User: The target is a DUF3263 domain-containing protein from Streptomycetaceae, and the binder is a nanobody. Both chains are numbered sequentially.
Target sequence: MTVDTPDPAPSEDPDGQVGAPDPESDPDPEAGLSERDLAVLAVERRGWPGPGAKERAIRERLGLSPTRYYQQLNALLDDPRALEHDPVTVNRLRRIRDERRGRR
Starting binder sequence: QVQLVESGGGLVQPRGSLRLSCAASGFTISDIFVSWYRQAPGKEREMVSTILDGSGYTNYSDSVKGRFTISRDNAKNTVYLHMNSLKPEDTAVYYCNADINYDDPWGQGTQVTVSS

Predicted starting complex, target first:
Amino acid sequence: MTVDTPDPAPSEDPDGQVGAPDPESDPDPEAGLSERDLAVLAVERRGWPGPGAKERAIRERLGLSPTRYYQQLNALLDDPRALEHDPVTVNRLRRIRDERRGRR
Amino acid sequence: QVQLVESGGGLVQPRGSLRLSCAASGFTISDIFVSWYRQAPGKEREMVSTILDGSGYTNYSDSVKGRFTISRDNAKNTVYLHMNSLKPEDTAVYYCNADINYDDPWGQGTQVTVSS
């Protein structure tokens, strides 16, 4: 797990919906989680060969700036629907966030 | 070690349809992004469509949205690009790529030619 949450203001990328998923062909979203929310969790669930590869996938395949991506991820970590959907990933990332905040 | 092999290209008339295949070997396509790119002569390679297995997420470039559909068959370890309403502008070599090794070399691709 990395500590690479970007901190700058997201002034460069207002359009978090580049190529919004055309087919809502998965009719059973997790109680209001969007397909992009699920894709963000999937990006976090896997390992990446390096930070450049992860950032490129975020920009090219999700259509999000890194700033928008981490804003969405942080919101997902506090969302009980995300915890219900992928408790292993969410709990792991919550623990890392808590350690950085100095609590155990 | 890992490979993606494109196939299914050919010559087709305008408004025709074609299905491209991207067969994976050496790895499983579950839980990874698999994407189609294309490159027309004299142009830069551009993303066409992507799919992430397990989430239902798909994405399309504006130029193909509504005409192309990406799908997967996990039993065959293959991703498909269903191309409908083809236009001469869709003429290109089509490549597939996965996020396993982001710097993997591009394969030979499969040629799609839409003639008038």
């Amino acid at each position: 797990m990395t500590v690479d949450t970007p901190d700058p203001a997201p002034s460069e990328d207002p359009d978090g919906q580049v190529g919004a998923p055309d087919p809502e062909s998965d009719p059973d979203p997790e109680a209001g989680l969007s397909e992009r929310d699920l894709a963000v969790l999937a990006v976090e669930r896997r390992g990446w060969p390096g930070p450049g590869a992860k950032e490129r996938a975020i920009r090219e395949r999700l259509g999000l700036s890194p700033t928008r991506y981490y804003q969405q991820l942080n919101a997902l970590l506090d969302d009980p629907r995300a915890l219900e959907h992928d408790p292993v990933t969410v709990n792991r990332l919550r623990r890392i966030r808590d350690e950085r905040r100095g609590r155990r | 070690q890992v490979q993606l092999v494109e196939s299914g290209g050919g010559l087709v008339q305008p408004r025709g349809s074609l299905r491209l295949s991207c067969a994976a070997s050496g790895f499983t396509i579950s839980d990874i992004f698999v994407s189609w790119y294309r490159q027309a002569p004299g142009k830069e390679r551009e993303m066409v469509s992507t799919i992430l297995d397990g989430s239902g997420y798909t994405n399309y470039s504006d130029s193909v949205k509504g005409r192309f559909t990406i799908s997967r068959d996990n039993a065959k370890n293959t991703v498909y690009l269903h191309m409908n309403s083809l236009k001469p502008e869709d003429t290109a070599v089509y490549y597939c790529n996965a996020d396993i090794n982001y710097d993997d070399p591009w394969g030979q691709g499969t040629q799609v030619t839409v003639s008038s």
All structures and verdicts on binding here are computed, not measured, so whether any design really binds is unknown. Step one is S55G/N101R/D103G, with one substitution in CDR2 and two in CDR3. Can it be regarded as beneficial for engagement of the target?

Reply: No, it is predicted to be detrimental, so the starting design remains the best design so far. There, Ser55 packs on the target's Leu38, while Asn101 and Asp103 have no steady contact. The model finds no reliable placement for the variant. Glycine has no side chain to cover Leu38, which may contribute, but the three substitutions can't be separated.

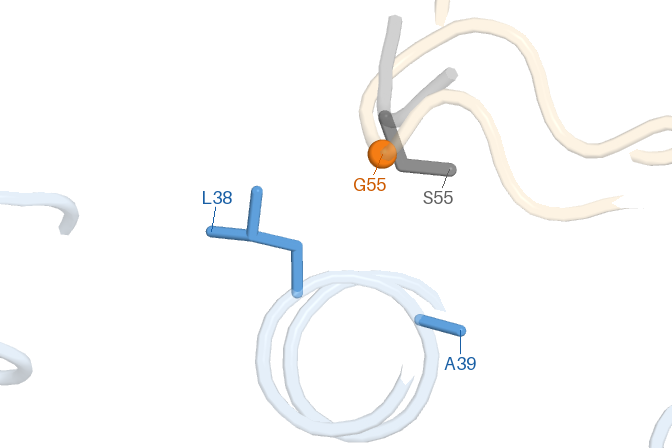
S55G, with the old side chain in gray, the new one in orange and the target's Leu38 and Ala39 in blue. Here and below, any dashes link polar atoms that lie close in one sampled model; the discussion ignores those that don't recur across predictions.

User: Consider S55F/Y57F/T58A, all in CDR2. Does it raise, lower, or preserve binding to the target?

Reply: It lowers it, by prediction, and is not carried forward. In the best design so far, Tyr57 packs on the target's Glu35, Arg36, Ala39 and Leu62, and its side chain hydrogen-bonds to the backbone of Arg61 and Leu62. Ser55 packs on Leu38, and Thr58 touches nothing steadily. The variant has no dependable modelled pose. Phenylalanine at 57 keeps the ring but lacks the hydroxyl, a plausible part of the loss, though Ser55 and Thr58 changed too.

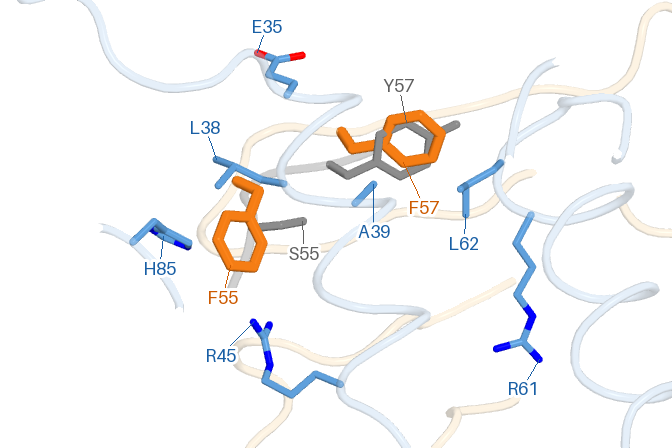
S55F and Y57F beside target residues including Glu35, Leu38, Ala39, Arg61 and Leu62.

User: Next is S35G/N59I/Y102R, with one substitution in each CDR. Could you say whether it is a favourable change for binding the target?

Reply: Unfavourable, according to the prediction, so it is dropped. Before the change, the side chains of Ser35 and Asn59 hydrogen-bond to the target's Arg61, Asn59 reaching its backbone. Tyr102 packs on Ala53 and Arg61. Glycine and isoleucine cannot make those side-chain hydrogen bonds, and arginine brings positive charge near Arg61. Any of these might matter. The variant's pose is too uncertain to say which.

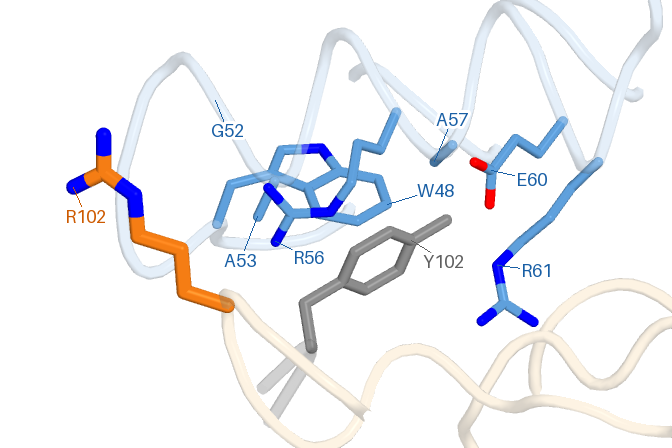
Y102R near the target's Trp48, Ala53, Arg56, Glu60 and Arg61.

User: Had the binder carried N59E alone, in CDR2, would it have held onto the target more firmly?

Reply: No, less firmly, the model predicts, and Asn59 stays. Its side chain hydrogen-bonds to the backbone of the target's Arg61. With glutamate there, no trustworthy pose emerges. Glutamate is longer, charged and without asparagine's amide, so it probably can't stand in for that contact, even beside an arginine.

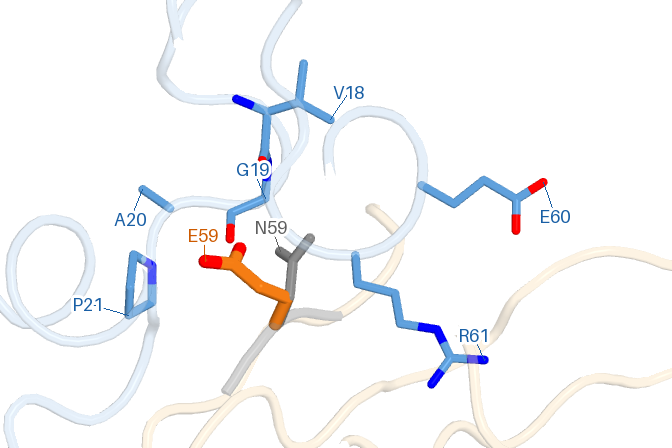
N59E laid onto the earlier design's pose, near the target's Glu60 and Arg61.

User: Sort S35D/Y57L/D99K, which touches all three CDRs, into one of three bins: stronger binder, weaker binder, or no change.

Reply: Weaker binder, by prediction, and the best design so far is unchanged. It has Ser35 hydrogen-bonded to the target's Arg61, Tyr57 packed across Glu35, Arg36, Ala39 and Leu62, and Asp99 in a salt bridge with Arg46. The variant yields no convincing pose. Lysine at 99 would set positive charge against Arg46, a likely problem, but its share of the loss is not isolated.

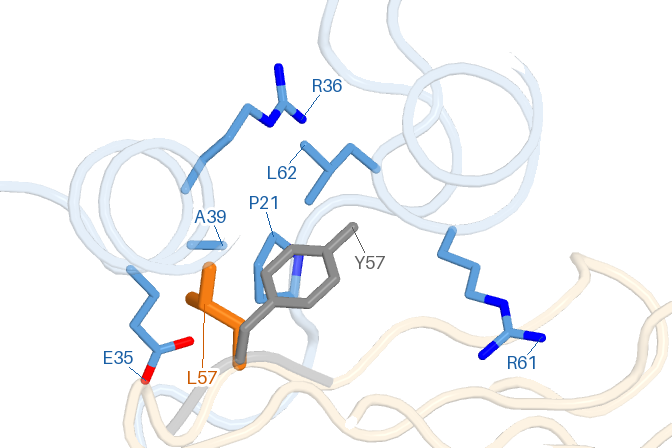
Y57L laid onto the earlier design's pose, with the target's Glu35, Arg36, Ala39, Arg61 and Leu62.

User: How would you characterise the impact of Y102T, in CDR3, on the bound state?

Reply: The bound state is predicted to be essentially unaltered, and the substitution is not carried forward. Tyr102 packs on the target's Ala53 and Arg61; Thr102 makes no steady contact, and the modelled pose shifts. Threonine is too small to replace the tyrosine ring, so that packing appears to be dispensable.

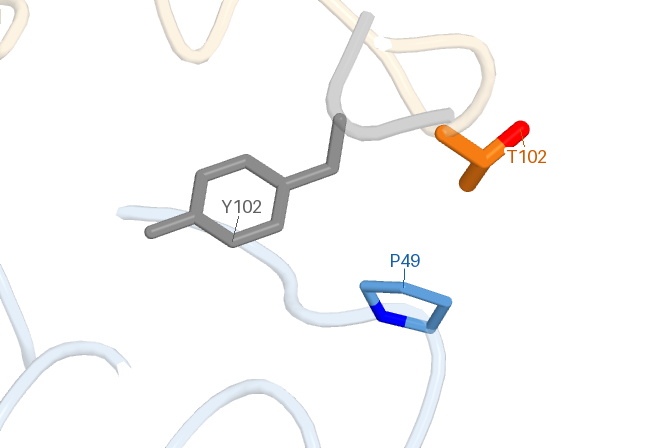
Y102T, with the old binder laid onto the new pose, near the target's Pro49.

User: Can Y57L, now on its own in CDR2, be regarded as beneficial for engagement of the target?

Reply: No, it is predicted to be detrimental, and Tyr57 is kept. This isolates one member of the earlier trio. Tyr57 combines broad packing on the target's Glu35, Arg36, Ala39 and Leu62 with side-chain hydrogen bonds to the backbone of Arg61 and Leu62. Leucine is greasy but has neither ring nor hydroxyl, which probably explains why the model can no longer place the binder with confidence.

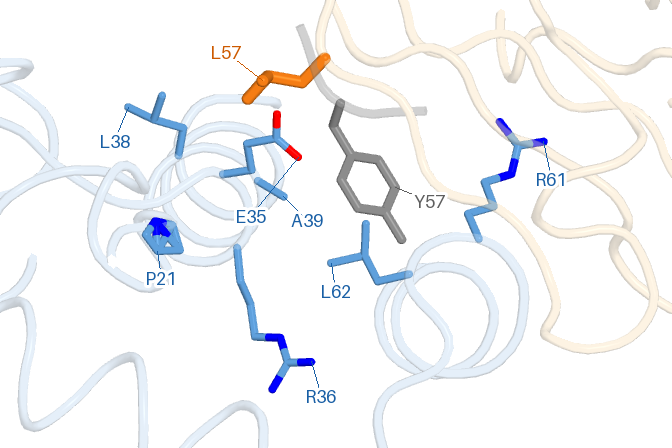
Y57L near the target's Glu35, Arg36, Leu38, Ala39, Arg61 and Leu62.

User: Consider V34A, in CDR1. Does it raise, lower, or preserve binding to the target?

Reply: It lowers it, by prediction, so Val34 remains. That is hard to read from the contacts, since Val34 only grazes the target's Arg61. Alanine is smaller, but the variant has no secure pose to show what that costs.

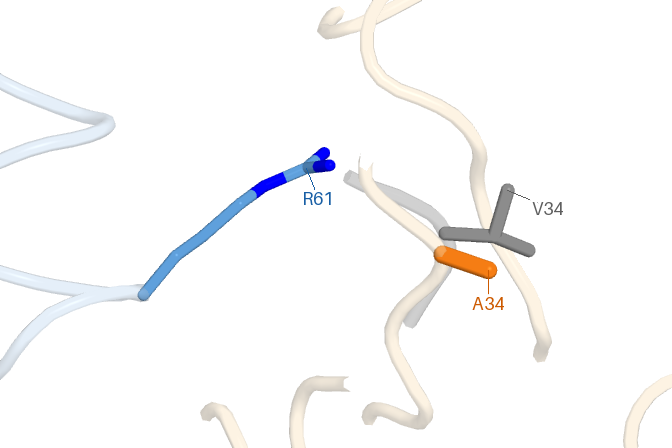
V34A near the target's Arg61.

User: Could you say whether D99P, in CDR3, is a favourable change for binding the target?

Reply: Unfavourable, the model predicts, and it is set aside. Asp99 forms a salt bridge with the target's Arg46. Proline has no charge with which to do so, a likely reason that no firm pose is found.

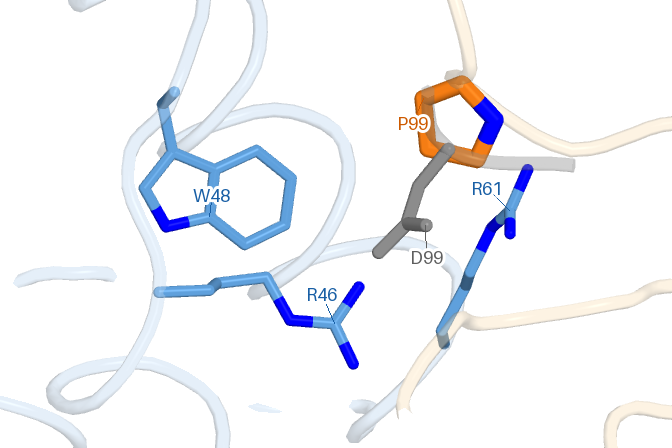
D99P laid onto the earlier design's pose, near the target's Arg46, Trp48 and Arg61.

User: Had the binder carried L52P, in CDR2, would it have held onto the target more firmly?

Reply: No, less firmly, by prediction, and the best design so far still stands. Leu52 packs on the target's Ala39 and Ala42, a small nonpolar patch. Proline is also nonpolar but shorter and more rigid, so it may fill that patch poorly or disturb the loop. The model gives no clear pose to decide between them.

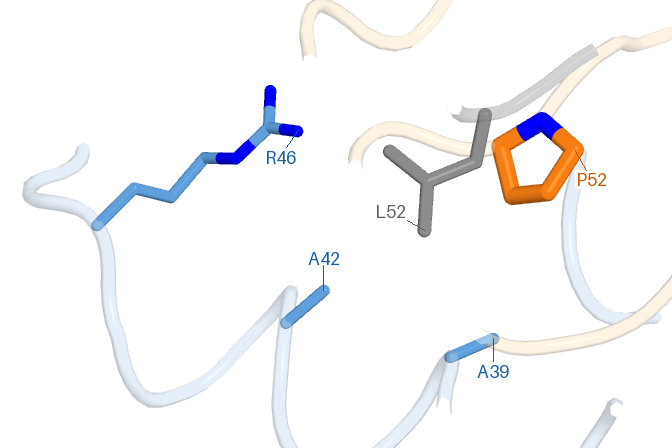
L52P laid onto the earlier design's pose, with the target's Ala39, Ala42 and Arg46.

User: Sort F33W/T50F/N59Y, one substitution in CDR1 and two in CDR2, into one of three bins: stronger binder, weaker binder, or no change.

Reply: Weaker binder, by prediction, so none of the three is retained. Phe33 packs on the target's Val43, Arg61 and Leu62, Thr50 packs on Arg61, and Asn59 hydrogen-bonds to Arg61's backbone. All three replacements are bulkier, and crowding around Arg61 is a reasonable suspicion. With the variant's placement unresolved, it stays a suspicion, and no single substitution can be blamed.

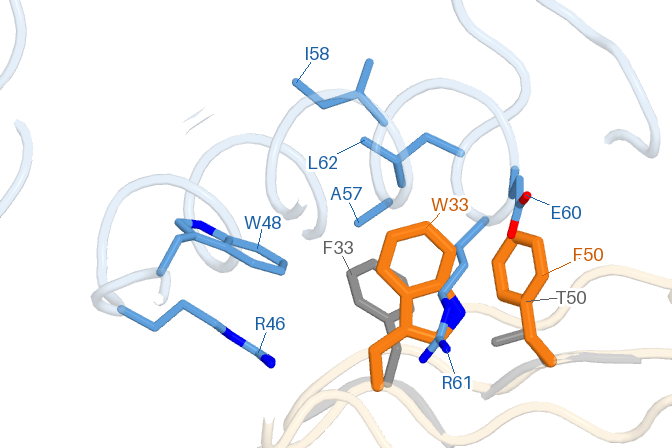
F33W and T50F laid onto the earlier design's pose, near the target's Arg46, Glu60, Arg61 and Leu62.

User: How would you characterise the impact of D99F, in CDR3, on the bound state?

Reply: The bound state is predicted to be destabilised, and Asp99 is kept. As with proline, the negative charge that pairs with the target's Arg46 is gone. An aromatic ring does not appear to compensate, and the modelled pose is again unreliable.

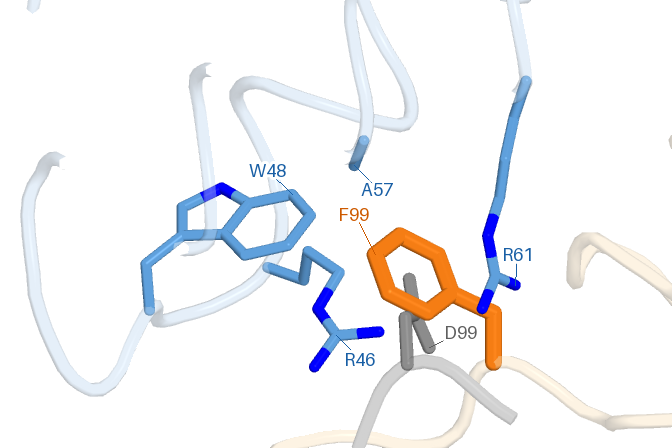
D99F near the target's Arg46, Trp48, Ala57 and Arg61.

User: Can Y102I, in CDR3, be regarded as beneficial for engagement of the target?

Reply: No, it is predicted to be inconsequential, and it is not carried forward. Tyr102's packing on the target's Ala53 and Arg61 gives way to Ile102 packing on Pro49, and the backbone of Asn97 gains a hydrogen bond to Arg61. One set of contacts seems to offset the other.

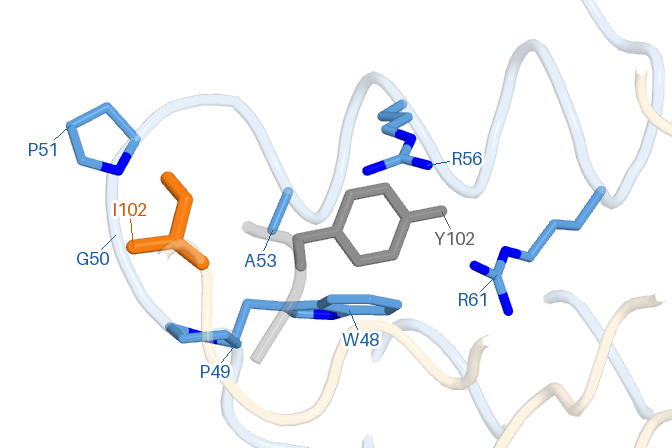
Y102I near the target's Trp48, Pro49, Ala53 and Arg61.

User: Consider D31Q/I32W/I100F, two substitutions in CDR1 and one in CDR3. Does it raise, lower, or preserve binding to the target?

Reply: It lowers it, by prediction, and all three are dropped. Asp31 holds a salt bridge with the target's Arg45, while Ile32 and Ile100 lie only at the fringe of Arg46 and Pro49. Glutamine is uncharged and can't keep the salt bridge, which may be part of the cause. The two larger aromatic side chains could also contribute, and the model offers no sound pose to tell them apart.

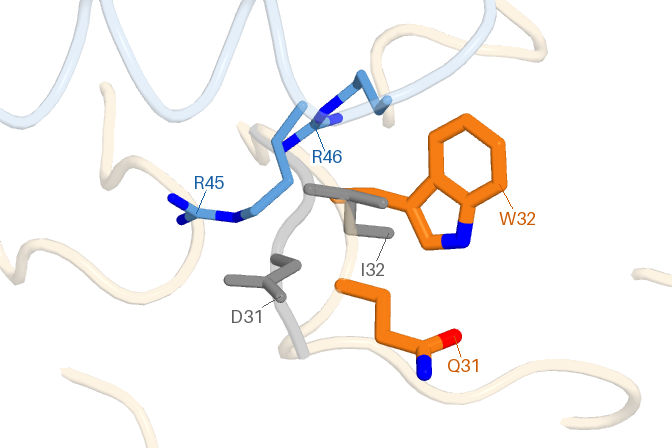
D31Q and I32W laid onto the earlier design's pose, with the target's Arg45 and Arg46.

User: Could you say whether D53T, in CDR2, is a favourable change for binding the target?

Reply: Favourable, and by a large predicted margin, so D53T is carried forward in the new best design so far. Neither Asp53 nor Thr53 touches the target steadily, but the pose shifts. Phe33 gains packing on the target's Ala42 and loses Leu62; Tyr37 gains packing on Glu60 and a hydrogen bond to Arg61. Ser35 and Tyr57 each lose a hydrogen bond to Arg61, in Tyr57's case to its backbone. This mixed exchange doesn't explain so large a gain.

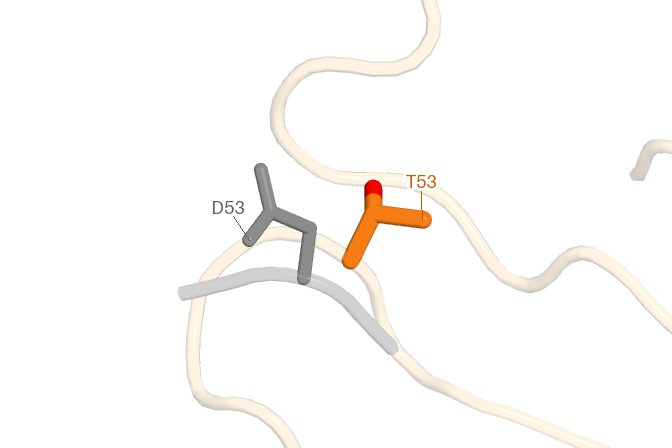
D53T, with the old binder laid onto the new pose and no target residue close enough to be drawn.

User: Had that design then carried Y57W, in CDR2, would the binder have held onto the target more firmly?

Reply: No, far less firmly, the model predicts, and the D53T design remains the best. Trp57 still packs on the target's Glu35, Ala39 and Leu62 and adds Arg61, but it loses Arg36 and the hydrogen bond to Leu62's backbone. Elsewhere, Asn59 and Asn97 gain hydrogen bonds to Arg61, while Tyr37 and Met47 stop packing on Glu60. Tryptophan is bulkier and lacks tyrosine's hydroxyl, which probably hurts, though the contacts alone don't account for the size of the drop.

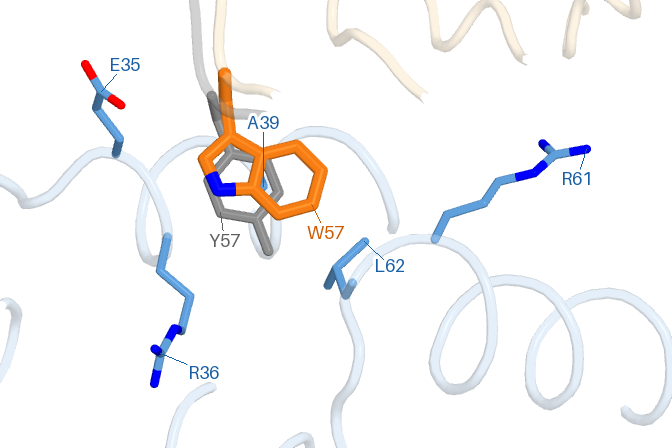
Y57W near the target's Glu35, Arg36, Ala39, Arg61 and Leu62.

User: Sort I29F/S55A/D104S, one substitution in each CDR, into one of three bins: stronger binder, weaker binder, or no change.

Reply: Stronger binder, by prediction and by a plain margin, so all three are carried forward. Position 29 has no steady contact before or after, and Ala55 still packs on the target's Leu38. Ser104 gives up Asp104's salt bridge with Arg46. Meanwhile Phe33 regains Leu62, and Ser35 and Tyr57 regain their hydrogen bonds to Arg61. Those recovered contacts may outweigh the lost salt bridge, but which substitution brings them back is unknown.

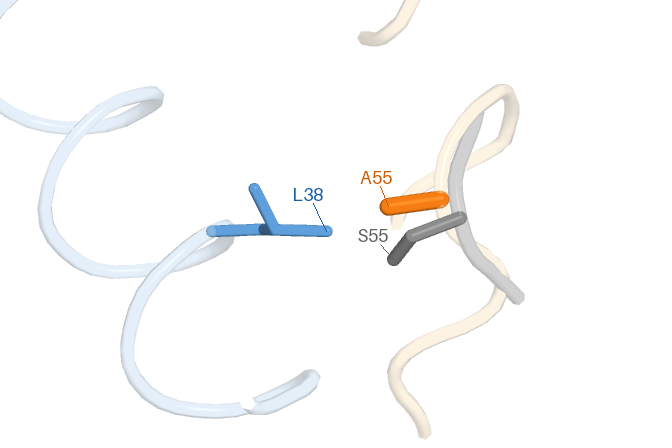
S55A, with the old binder laid onto the new pose, beside the target's Leu38.

User: Which design is best overall, and what does this target want from a binder?

Reply: The best is this last one, the start plus I29F, D53T, S55A and D104S, predicted to be far stronger than the start.
Final binder sequence: QVQLVESGGGLVQPRGSLRLSCAASGFTFSDIFVSWYRQAPGKEREMVSTILTGAGYTNYSDSVKGRFTISRDNAKNTVYLHMNSLKPEDTAVYYCNADINYDSPWGQGTQVTVSS

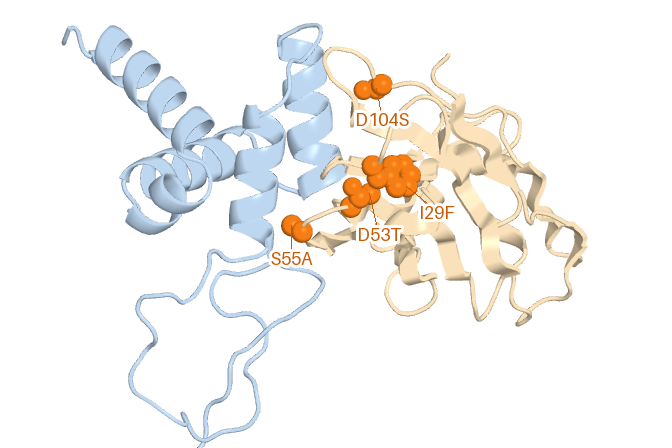
The whole final complex, with the target in pale blue, the binder in pale orange and the changed side chains as orange spheres.

The predictions favor a binder that answers two features of the target: its arginines, 45, 46 and 61, and the nonpolar surface around Leu38, Ala39, Ala42 and Leu62.

For the arginines, keep an acid at 99, where proline and phenylalanine each fail alone. Asp31 probably matters for the same reason, though it was only changed alongside others. Acid is not wanted everywhere, however: losing Asp53 helps greatly, and losing Asp104 is tolerated within a favourable trio. Asn59 should stay, since glutamate alone is worse and isoleucine and tyrosine fail in company. Ser35 looks useful too, but was never tested alone.

For the nonpolar surface, keep Leu52 and avoid proline there. Tyr57 needs both its ring and its hydroxyl, as leucine and tryptophan each weaken binding alone. Phe33 and Thr50 are best left as they are, with less certainty. At 55, a small side chain such as alanine or serine suits Leu38; glycine and phenylalanine appear only in losing groups.

Position 102 is forgiving: threonine and isoleucine change little, though arginine sits in a losing trio. Finally, contacts are not the whole story. V34A hurts and D53T helps, yet neither position touches the target firmly.